# Editing a minibinder against a Planctomycetaceae protein

The target was a carboxypeptidase regulatory-like domain-containing protein from Planctomycetaceae.

Target sequence: MGTVSGVLKIDNKEFSSGEIHLTSVDQGAGASANLTAGGAFQIDGKLPVGDYKVYITKPSLGDVPPSEDGNPELRQPLKDVAKKYQSEATTDKVVTVSEGANTLDVELTP

Starting binder sequence: SAIEEIRKYAEENGFSFDYRYTEGDDTTILEIRIRKSKDSNTSQFFIIRVDNLVDVEAKLEEEIRKKFEVIKEIIEDLLQ

This is the structural model for those sequences.
Amino acid sequence: MGTVSGVLKIDNKEFSSGEIHLTSVDQGAGASANLTAGGAFQIDGKLPVGDYKVYITKPSLGDVPPSEDGNPELRQPLKDVAKKYQSEATTDKVVTVSEGANTLDVELTP
Amino acid sequence: SAIEEIRKYAEENGFSFDYRYTEGDDTTILEIRIRKSKDSNTSQFFIIRVDNLVDVEAKLEEEIRKKFEVIKEIIEDLLQ
């Protein structure tokens, strides 16, 4: 189990608009966090050790009453995020969670 | 049921527990999502995929029970 925090950069610039998702390659587990100022994110608790696919979406609205499943505005591509990084199925960015504290410098290309 | 047992465990520890079924043509997906509170900016989740050619409810129950100890450990880590 490892703790995860880090910074997201795109084209060497901190990216703070959206939600970062980590989805386990092997174990059907994952976590997500809203990005904050400076591109910072922190996952509550611990994740199983292993490799995680990284993708970015618009921020989670949490308990948003009007939105239902399939809301296309929540799935709209982020302007500055390459299309491949906007879905688990298309992303090629993988990070590794090790036991203990993980500070991840996540860099995506335009 | 196993999903109700995990929900009870999470709620007894003060966590938000949600799950959603997504039924596709060939597979059914159960997503379980746990937050430290409903206002939390982060969550942890589990995804279980079952082939629709089997008894989906029975297979989901079996898979949830296999993961039960892992899920409890993650909930316990969220307490701290």

Every structure described here, and every gain, loss or lack of change in binding, was computed rather than measured.

## Variant 1: D77P

When D77P was put into the binder, predicted affinity for the target held about level. Proline tends to disrupt helices, and this one replaced an aspartate in helix 2. However, neither version could be placed reliably on the target, so the tie said little about this position. The starting design remained the incumbent, the design to beat.

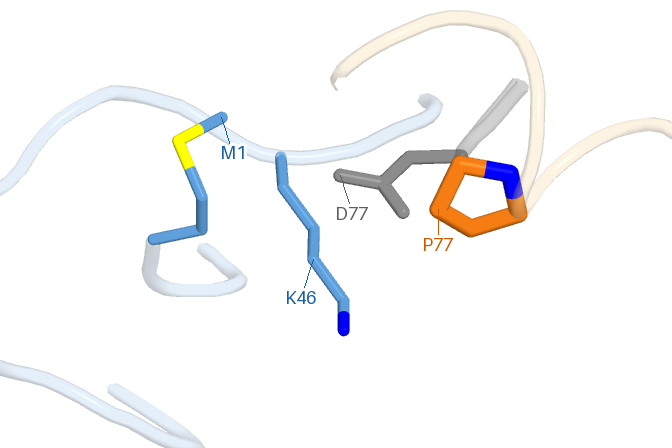
D77P is shown near target Met1 and Lys46, with the old side chain in gray, the new one in orange and target residues in blue. In every panel, a dashed line is a polar contact in that particular model; the description keeps to bonds found in a majority of the models.

## Variant 2: S37T

The S37T variant was predicted to bind about as tightly as the incumbent. The edit added a methyl group to a loop residue, and the resulting threonine found no consistent partner on the target. It was not kept.

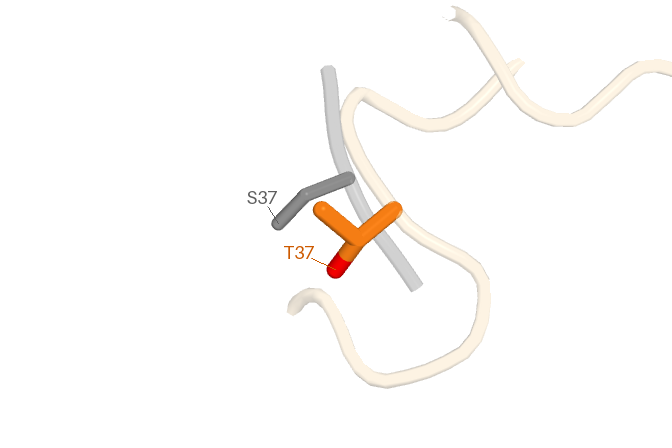
S37T is shown with no target residue near enough to draw.

## Variant 3: E31R

E31R probably improved binding, by the computed estimate, and this variant became the incumbent. Unlike the starting design, it had a well-defined position on the target, with binder strand 3 pairing against a target strand.

The new Arg31, on strand 2, only grazed target His21 and Tyr55, which hardly explained the gain. Swapping a negative charge for a positive one may have suited a surface carrying target Asp69 and Glu88.

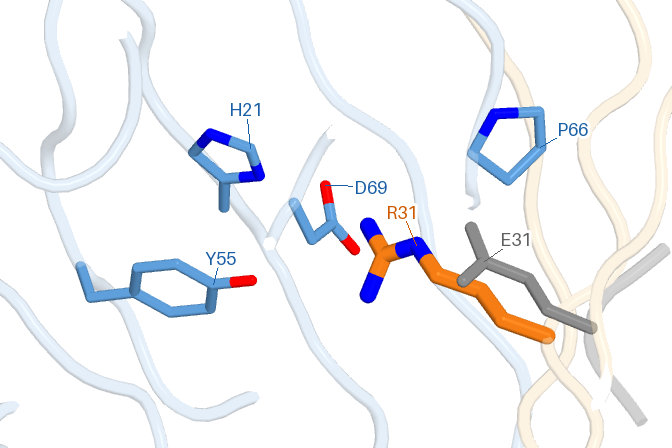
E31R is shown with target His21, Tyr55, Pro66 and Asp69.

## Variant 4: R31E, N41L and F45V

With R31E, N41L and F45V in the binder, predicted affinity fell, and the edits were discarded. In the incumbent, loop residue Asn41 had made a backbone hydrogen bond with target Asn34, while Phe45 on strand 3 lay against target Thr23, Gly30 and Ala31. The variant had no dependable docking arrangement. Restoring Glu31 was a plausible cause, since it undid the previous gain, but the effects of the three edits could not be separated.

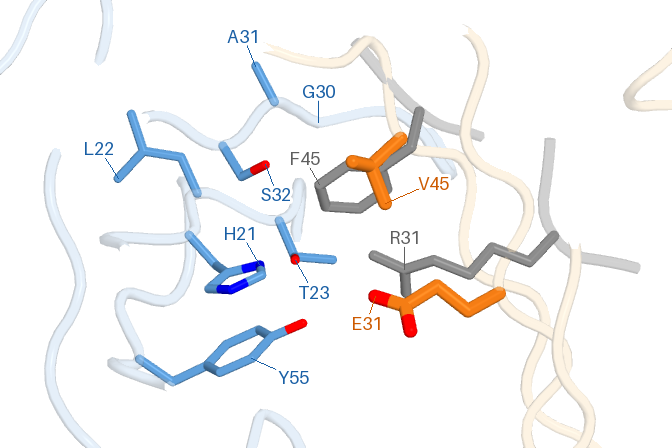
F45V and R31E are shown with target residues including His21, Thr23, Gly30, Ala31 and Tyr55.

## Variant 5: E73M

The modelled complex with the E73M variant was about as tight as the incumbent's. Binder Glu73, on helix 2, had only brushed target Met1, and methionine made no lasting contact. A hydrophobic side chain apparently had little to bury itself against here, and Glu73 stayed.

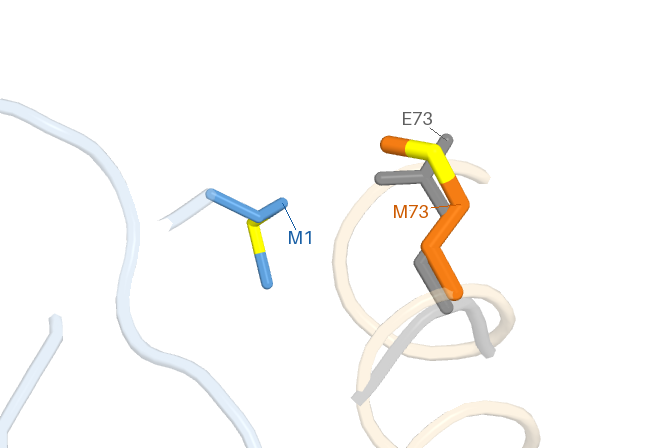
E73M is shown beside target Met1.

## Variant 6: F45Q

F45Q probably made no difference to binding in the prediction and was not kept. Like phenylalanine, glutamine paired its backbone with target Gly30 and rested against Gly30 and Ala31. It gave up target Thr23 but hydrogen-bonded to target Ser32. Meanwhile, binder Ile47 picked up Thr23 and binder Phe46 lost its packing with target Ala29. These exchanges may have cancelled out, suggesting that the aromatic ring was dispensable.

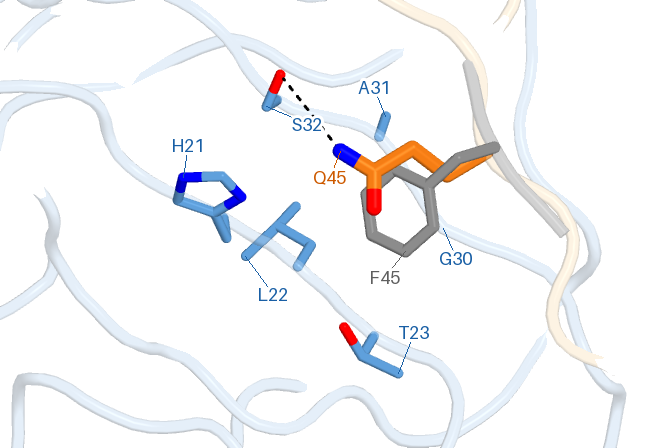
F45Q is shown with target His21 through Thr23 and Gly30 through Ser32.

## Variant 7: I47L

Putting I47L into the binder left expected affinity about the same. This strand 3 residue hydrogen-bonded to target Gly28 through the backbone, which either isomer could supply. Binder Arg35 lost its hydrogen bond to the backbone of target Gly62, at no evident cost. The incumbent kept Ile47.

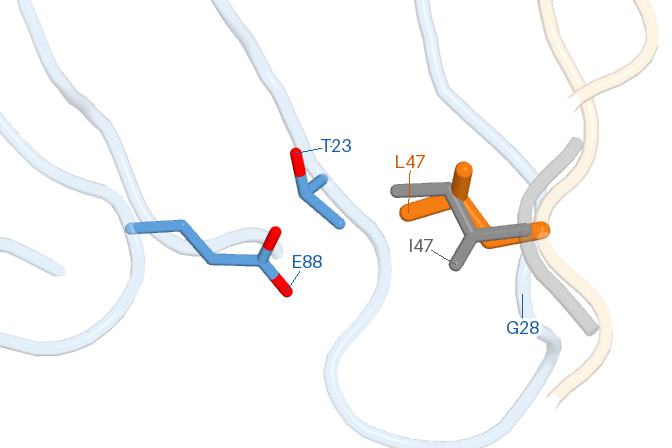
I47L is shown with target Thr23, Gly28 and Glu88.

## Variant 8: R31G, R33V and R35E

The variant carrying R31G, R33V and R35E was predicted to bind less tightly than the incumbent and was set aside. It removed a row of arginines from one face of strand 2. Binder Arg31 had skimmed the target, Arg33 had hydrogen-bonded to the backbone of target Val64 and leaned on Pro66, and Arg35 had reached the backbone of target Gly62.

Without them, the binder's placement became uncertain. Lost hydrogen bonds, lost positive charge and a flexible glycine within a strand could each have contributed.

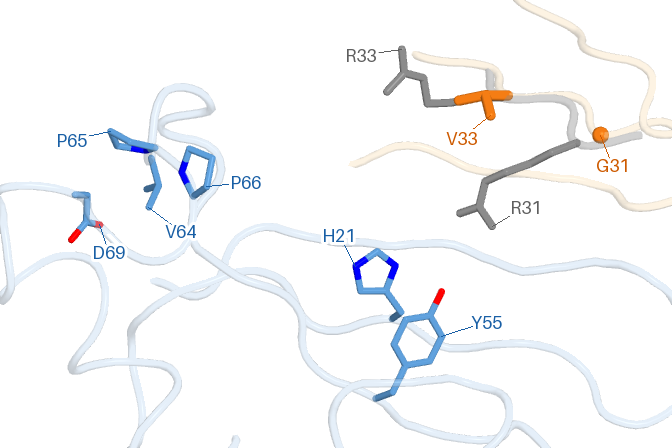
R33V and R31G are shown with target residues including His21, Tyr55, Val64 and Pro66.

## Variant 9: Q44M

Q44M was predicted to improve binding and was carried forward. On strand 3, Gln44 had hydrogen-bonded to the backbone of target Asp44 and Lys46. Methionine instead nestled among target Ala31, Ile43, Gly45 and Leu47, a largely nonpolar patch that likely suited its flexible, hydrophobic side chain.

Nearby, binder Asn41 added a hydrogen bond and packing with target Asn34, while binder Lys36, Thr42 and Ser43 each gave up some contact.

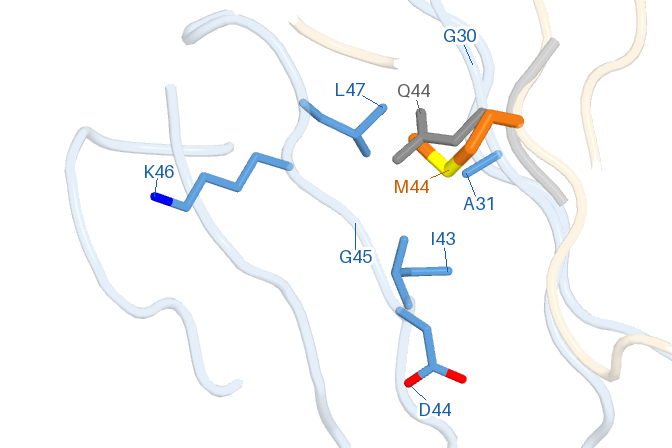
Q44M is shown with target Gly30, Ala31 and Ile43 through Leu47.

## Variant 10: N41Y

When N41Y was introduced, computed affinity fell, so Asn41 stayed. Tyrosine preserved the backbone pairing and packing with target Asn34 but lost asparagine's additional hydrogen bond. Binder Met44 also came away from target Ala31 and Leu47, and binder Thr42 from target Ile43, although the contacts given up with Q44M returned. The bulky ring may have shifted the start of strand 3 away from the nonpolar patch.

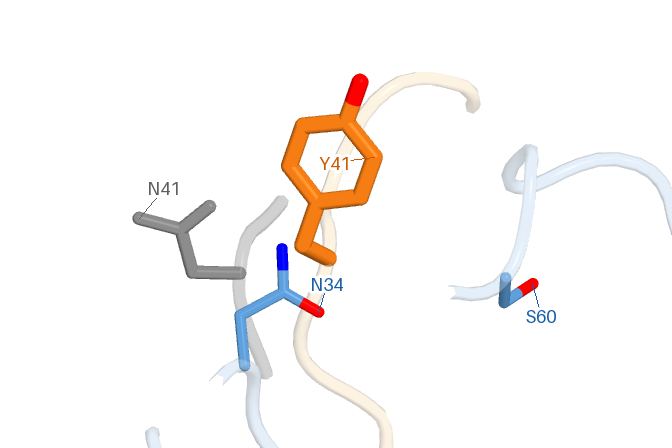
N41Y is shown with target Asn34 and Ser60.

## Variant 11: F45I

The F45I variant was predicted to bind far more tightly than the incumbent and replaced it. Local contacts did not explain so large a gain: isoleucine kept the backbone bond to target Gly30 and the packing with Gly30 and Ala31, while losing Ser32.

More changed elsewhere. Binder Ile47 and Arg49 settled against target Val25, and binder Lys67 hydrogen-bonded to the backbone of target Gly28. Arg49 lost its salt bridge to target Glu88, and binder Phe46 and Asp77 lost packing with target Ala29 and Lys46, respectively.

A compact, beta-branched hydrophobic residue favors strand geometry and may have seated strand 3 better than phenylalanine or glutamine. Valine shares those traits, but it had been tried only alongside other edits, including R31E.

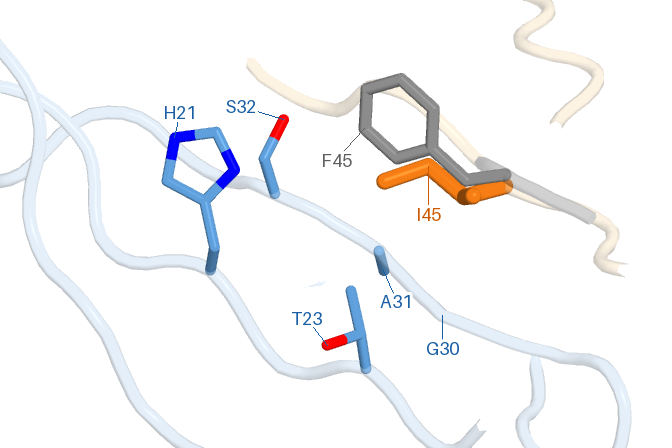
F45I is shown with target His21, Thr23, Gly30, Ala31 and Ser32.

## Variant 12: T42S

T42S was predicted to impair binding severely and was rejected. On strand 3, Thr42 had hydrogen-bonded to the backbone of target Gln42 and Asp44 and to the Asp44 side chain, while pressing against target Ile43 and Asp44. Serine kept that packing and the Asp44 backbone bond, but traded the other bonds for contacts with target Ser32 and Ala33.

Binder Met44 also lost target Ala31, and binder Ile47 and Arg49 lost target Val25. New contacts elsewhere did not compensate. Threonine's methyl group probably helped to orient its hydroxyl and steady the strand.

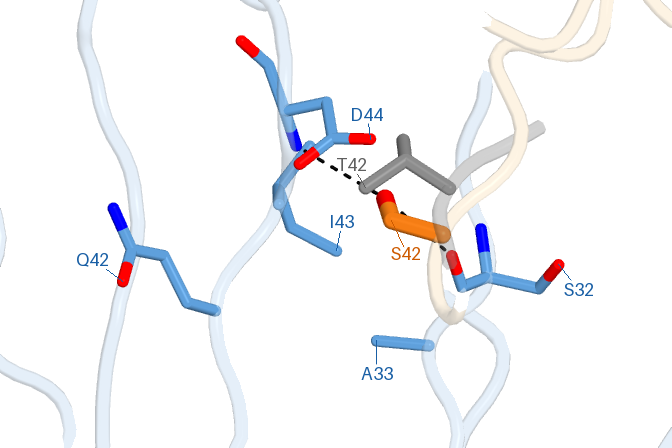
T42S is shown with target Ser32, Ala33, Gln42, Ile43 and Asp44.

## Variant 13: F46Q

With F46Q in the binder, predicted affinity held roughly steady, and the incumbent stood. Phe46 had made only glancing contact with target Gly28, and glutamine was similarly peripheral beside Gly28 and Ala29. Despite lying on strand 3, this side chain seemed to contribute little. Binder Ile47 lost its packing with target Val25 without a clear penalty.

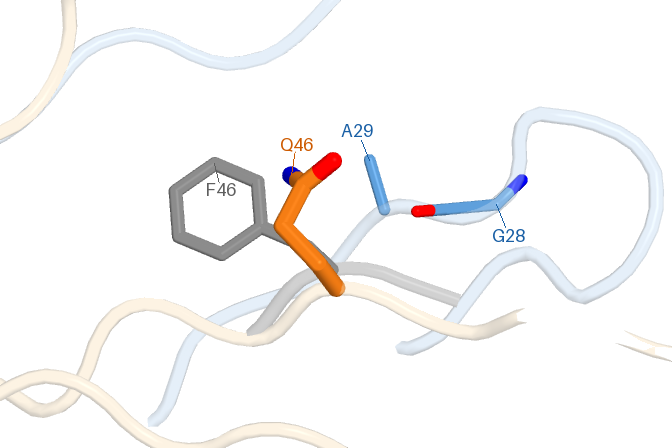
F46Q is shown with target Gly28 and Ala29.

## Variant 14: R49K

The modelled complex with the R49K variant was tighter than the incumbent's, and the edit was kept. Arg49, on strand 3, had lain against target Val25 and formed a salt bridge with target Asp26. Lysine retained only the Val25 contact, so the contacts did not account for the gain.

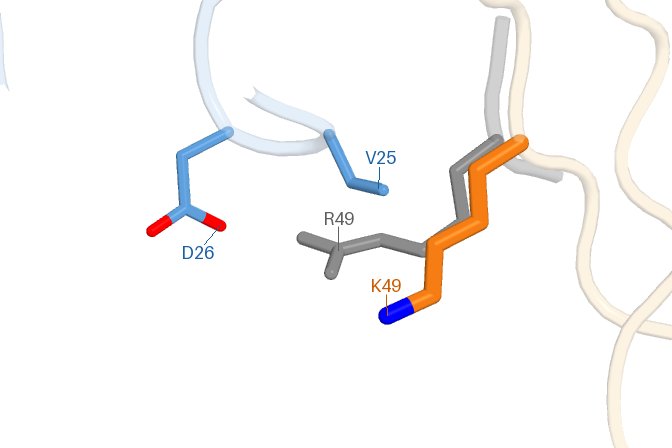
R49K is shown with target Val25 and Asp26.

## Variant 15: S37T, D39G and I74T

Together, S37T, D39G and I74T probably improved binding, by the computed estimate, and all three entered the incumbent. Binder loop positions 37 and 39 had no persistent target contact before or after. On helix 2, Ile74 had grazed target Met1 and Lys46, whereas threonine had no regular partner. Binder Asn41 also lost its additional hydrogen bond to target Asn34.

These contacts left the gain unexplained. Glycine might have eased the loop's turn, but no edit could be credited individually, and S37T alone had been neutral in the starting design.

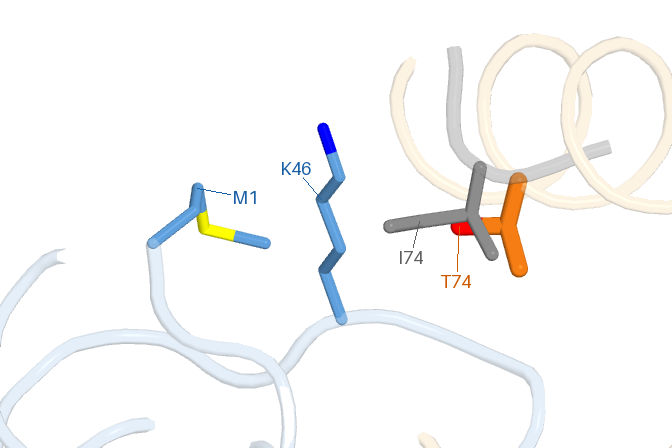
I74T is shown with target Met1 and Lys46.

## Variant 16: R33M, R35L and G39Y

When R33M, R35L and G39Y went into the binder, predicted affinity fell, and the incumbent was retained. Binder Arg33 had hydrogen-bonded to the backbone of target Pro66 and Gly70, and binder Arg35 to target Ser60 and the Val64 backbone. Both had also rested on Pro66.

Methionine and leucine side chains cannot donate such bonds, and neither stayed in touch with the target. That loss was a plausible cause, although Tyr39, which also found no partner, might have disturbed the binder's loop.

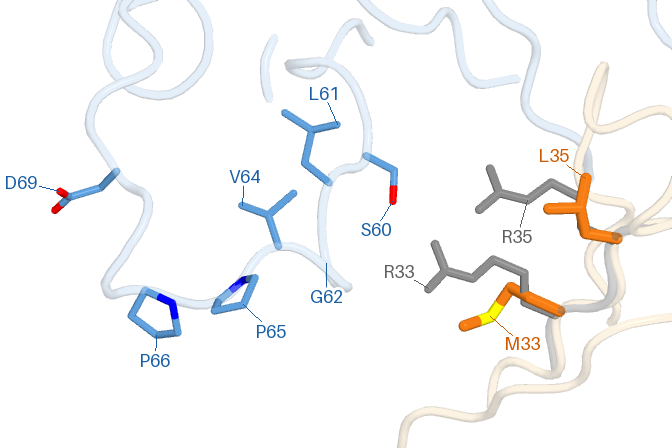
R35L and R33M are shown with target residues including Ser60, Val64, Pro66 and Asp69.

## The resulting design

The best design overall was variant 15, which carried E31R, S37T, D39G, Q44M, F45I, R49K and I74T. It was predicted to bind far better than the starting design, and its interface was modelled with confidence.

Final binder sequence: SAIEEIRKYAEENGFSFDYRYTEGDDTTILRIRIRKTKGSNTSMIFIIKVDNLVDVEAKLEEEIRKKFEVIKETIEDLLQ

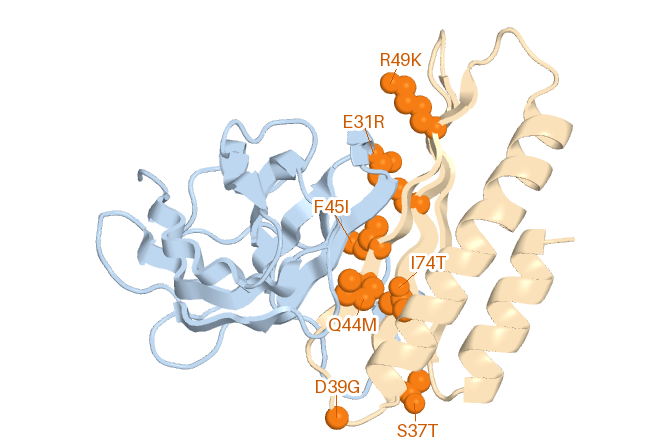
The whole final complex is shown with the target in pale blue, the binder in pale orange and side chains that differ from the start as orange spheres.

## What this target wants from a binder

The predictions favored a binder strand paired along the target's strand, with the backbones of binder residues 41, 43, 45 and 47 bonded to target Asn34, Ser32, Gly30 and Gly28, respectively. Along that binder stretch, they preferred threonine at 42 for hydrogen bonding to target Gln42 and Asp44, hydrophobic methionine at 44 against target Ala31 and Ile43, and isoleucine at 45. Lysine was preferred to arginine at 49, beside target Val25.

On binder strand 2, the predictions favored long, positive hydrogen-bond donors. In the final model, Arg31 formed a salt bridge with target Glu88, while Arg33 and Arg35 held the region around target Pro66, joined by Ser16, Asp18 and Arg20 from binder strand 1.

The predictions argued against glutamate at binder position 31, tyrosine at 41 and especially serine at 42, as well as combinations that stripped the strand 2 arginines. The single edits tried at 46, 47 and 73 made little difference. The largest predicted effects came from F45I and T42S, and in both comparisons the beta-branched side chain was favored on the pairing strand.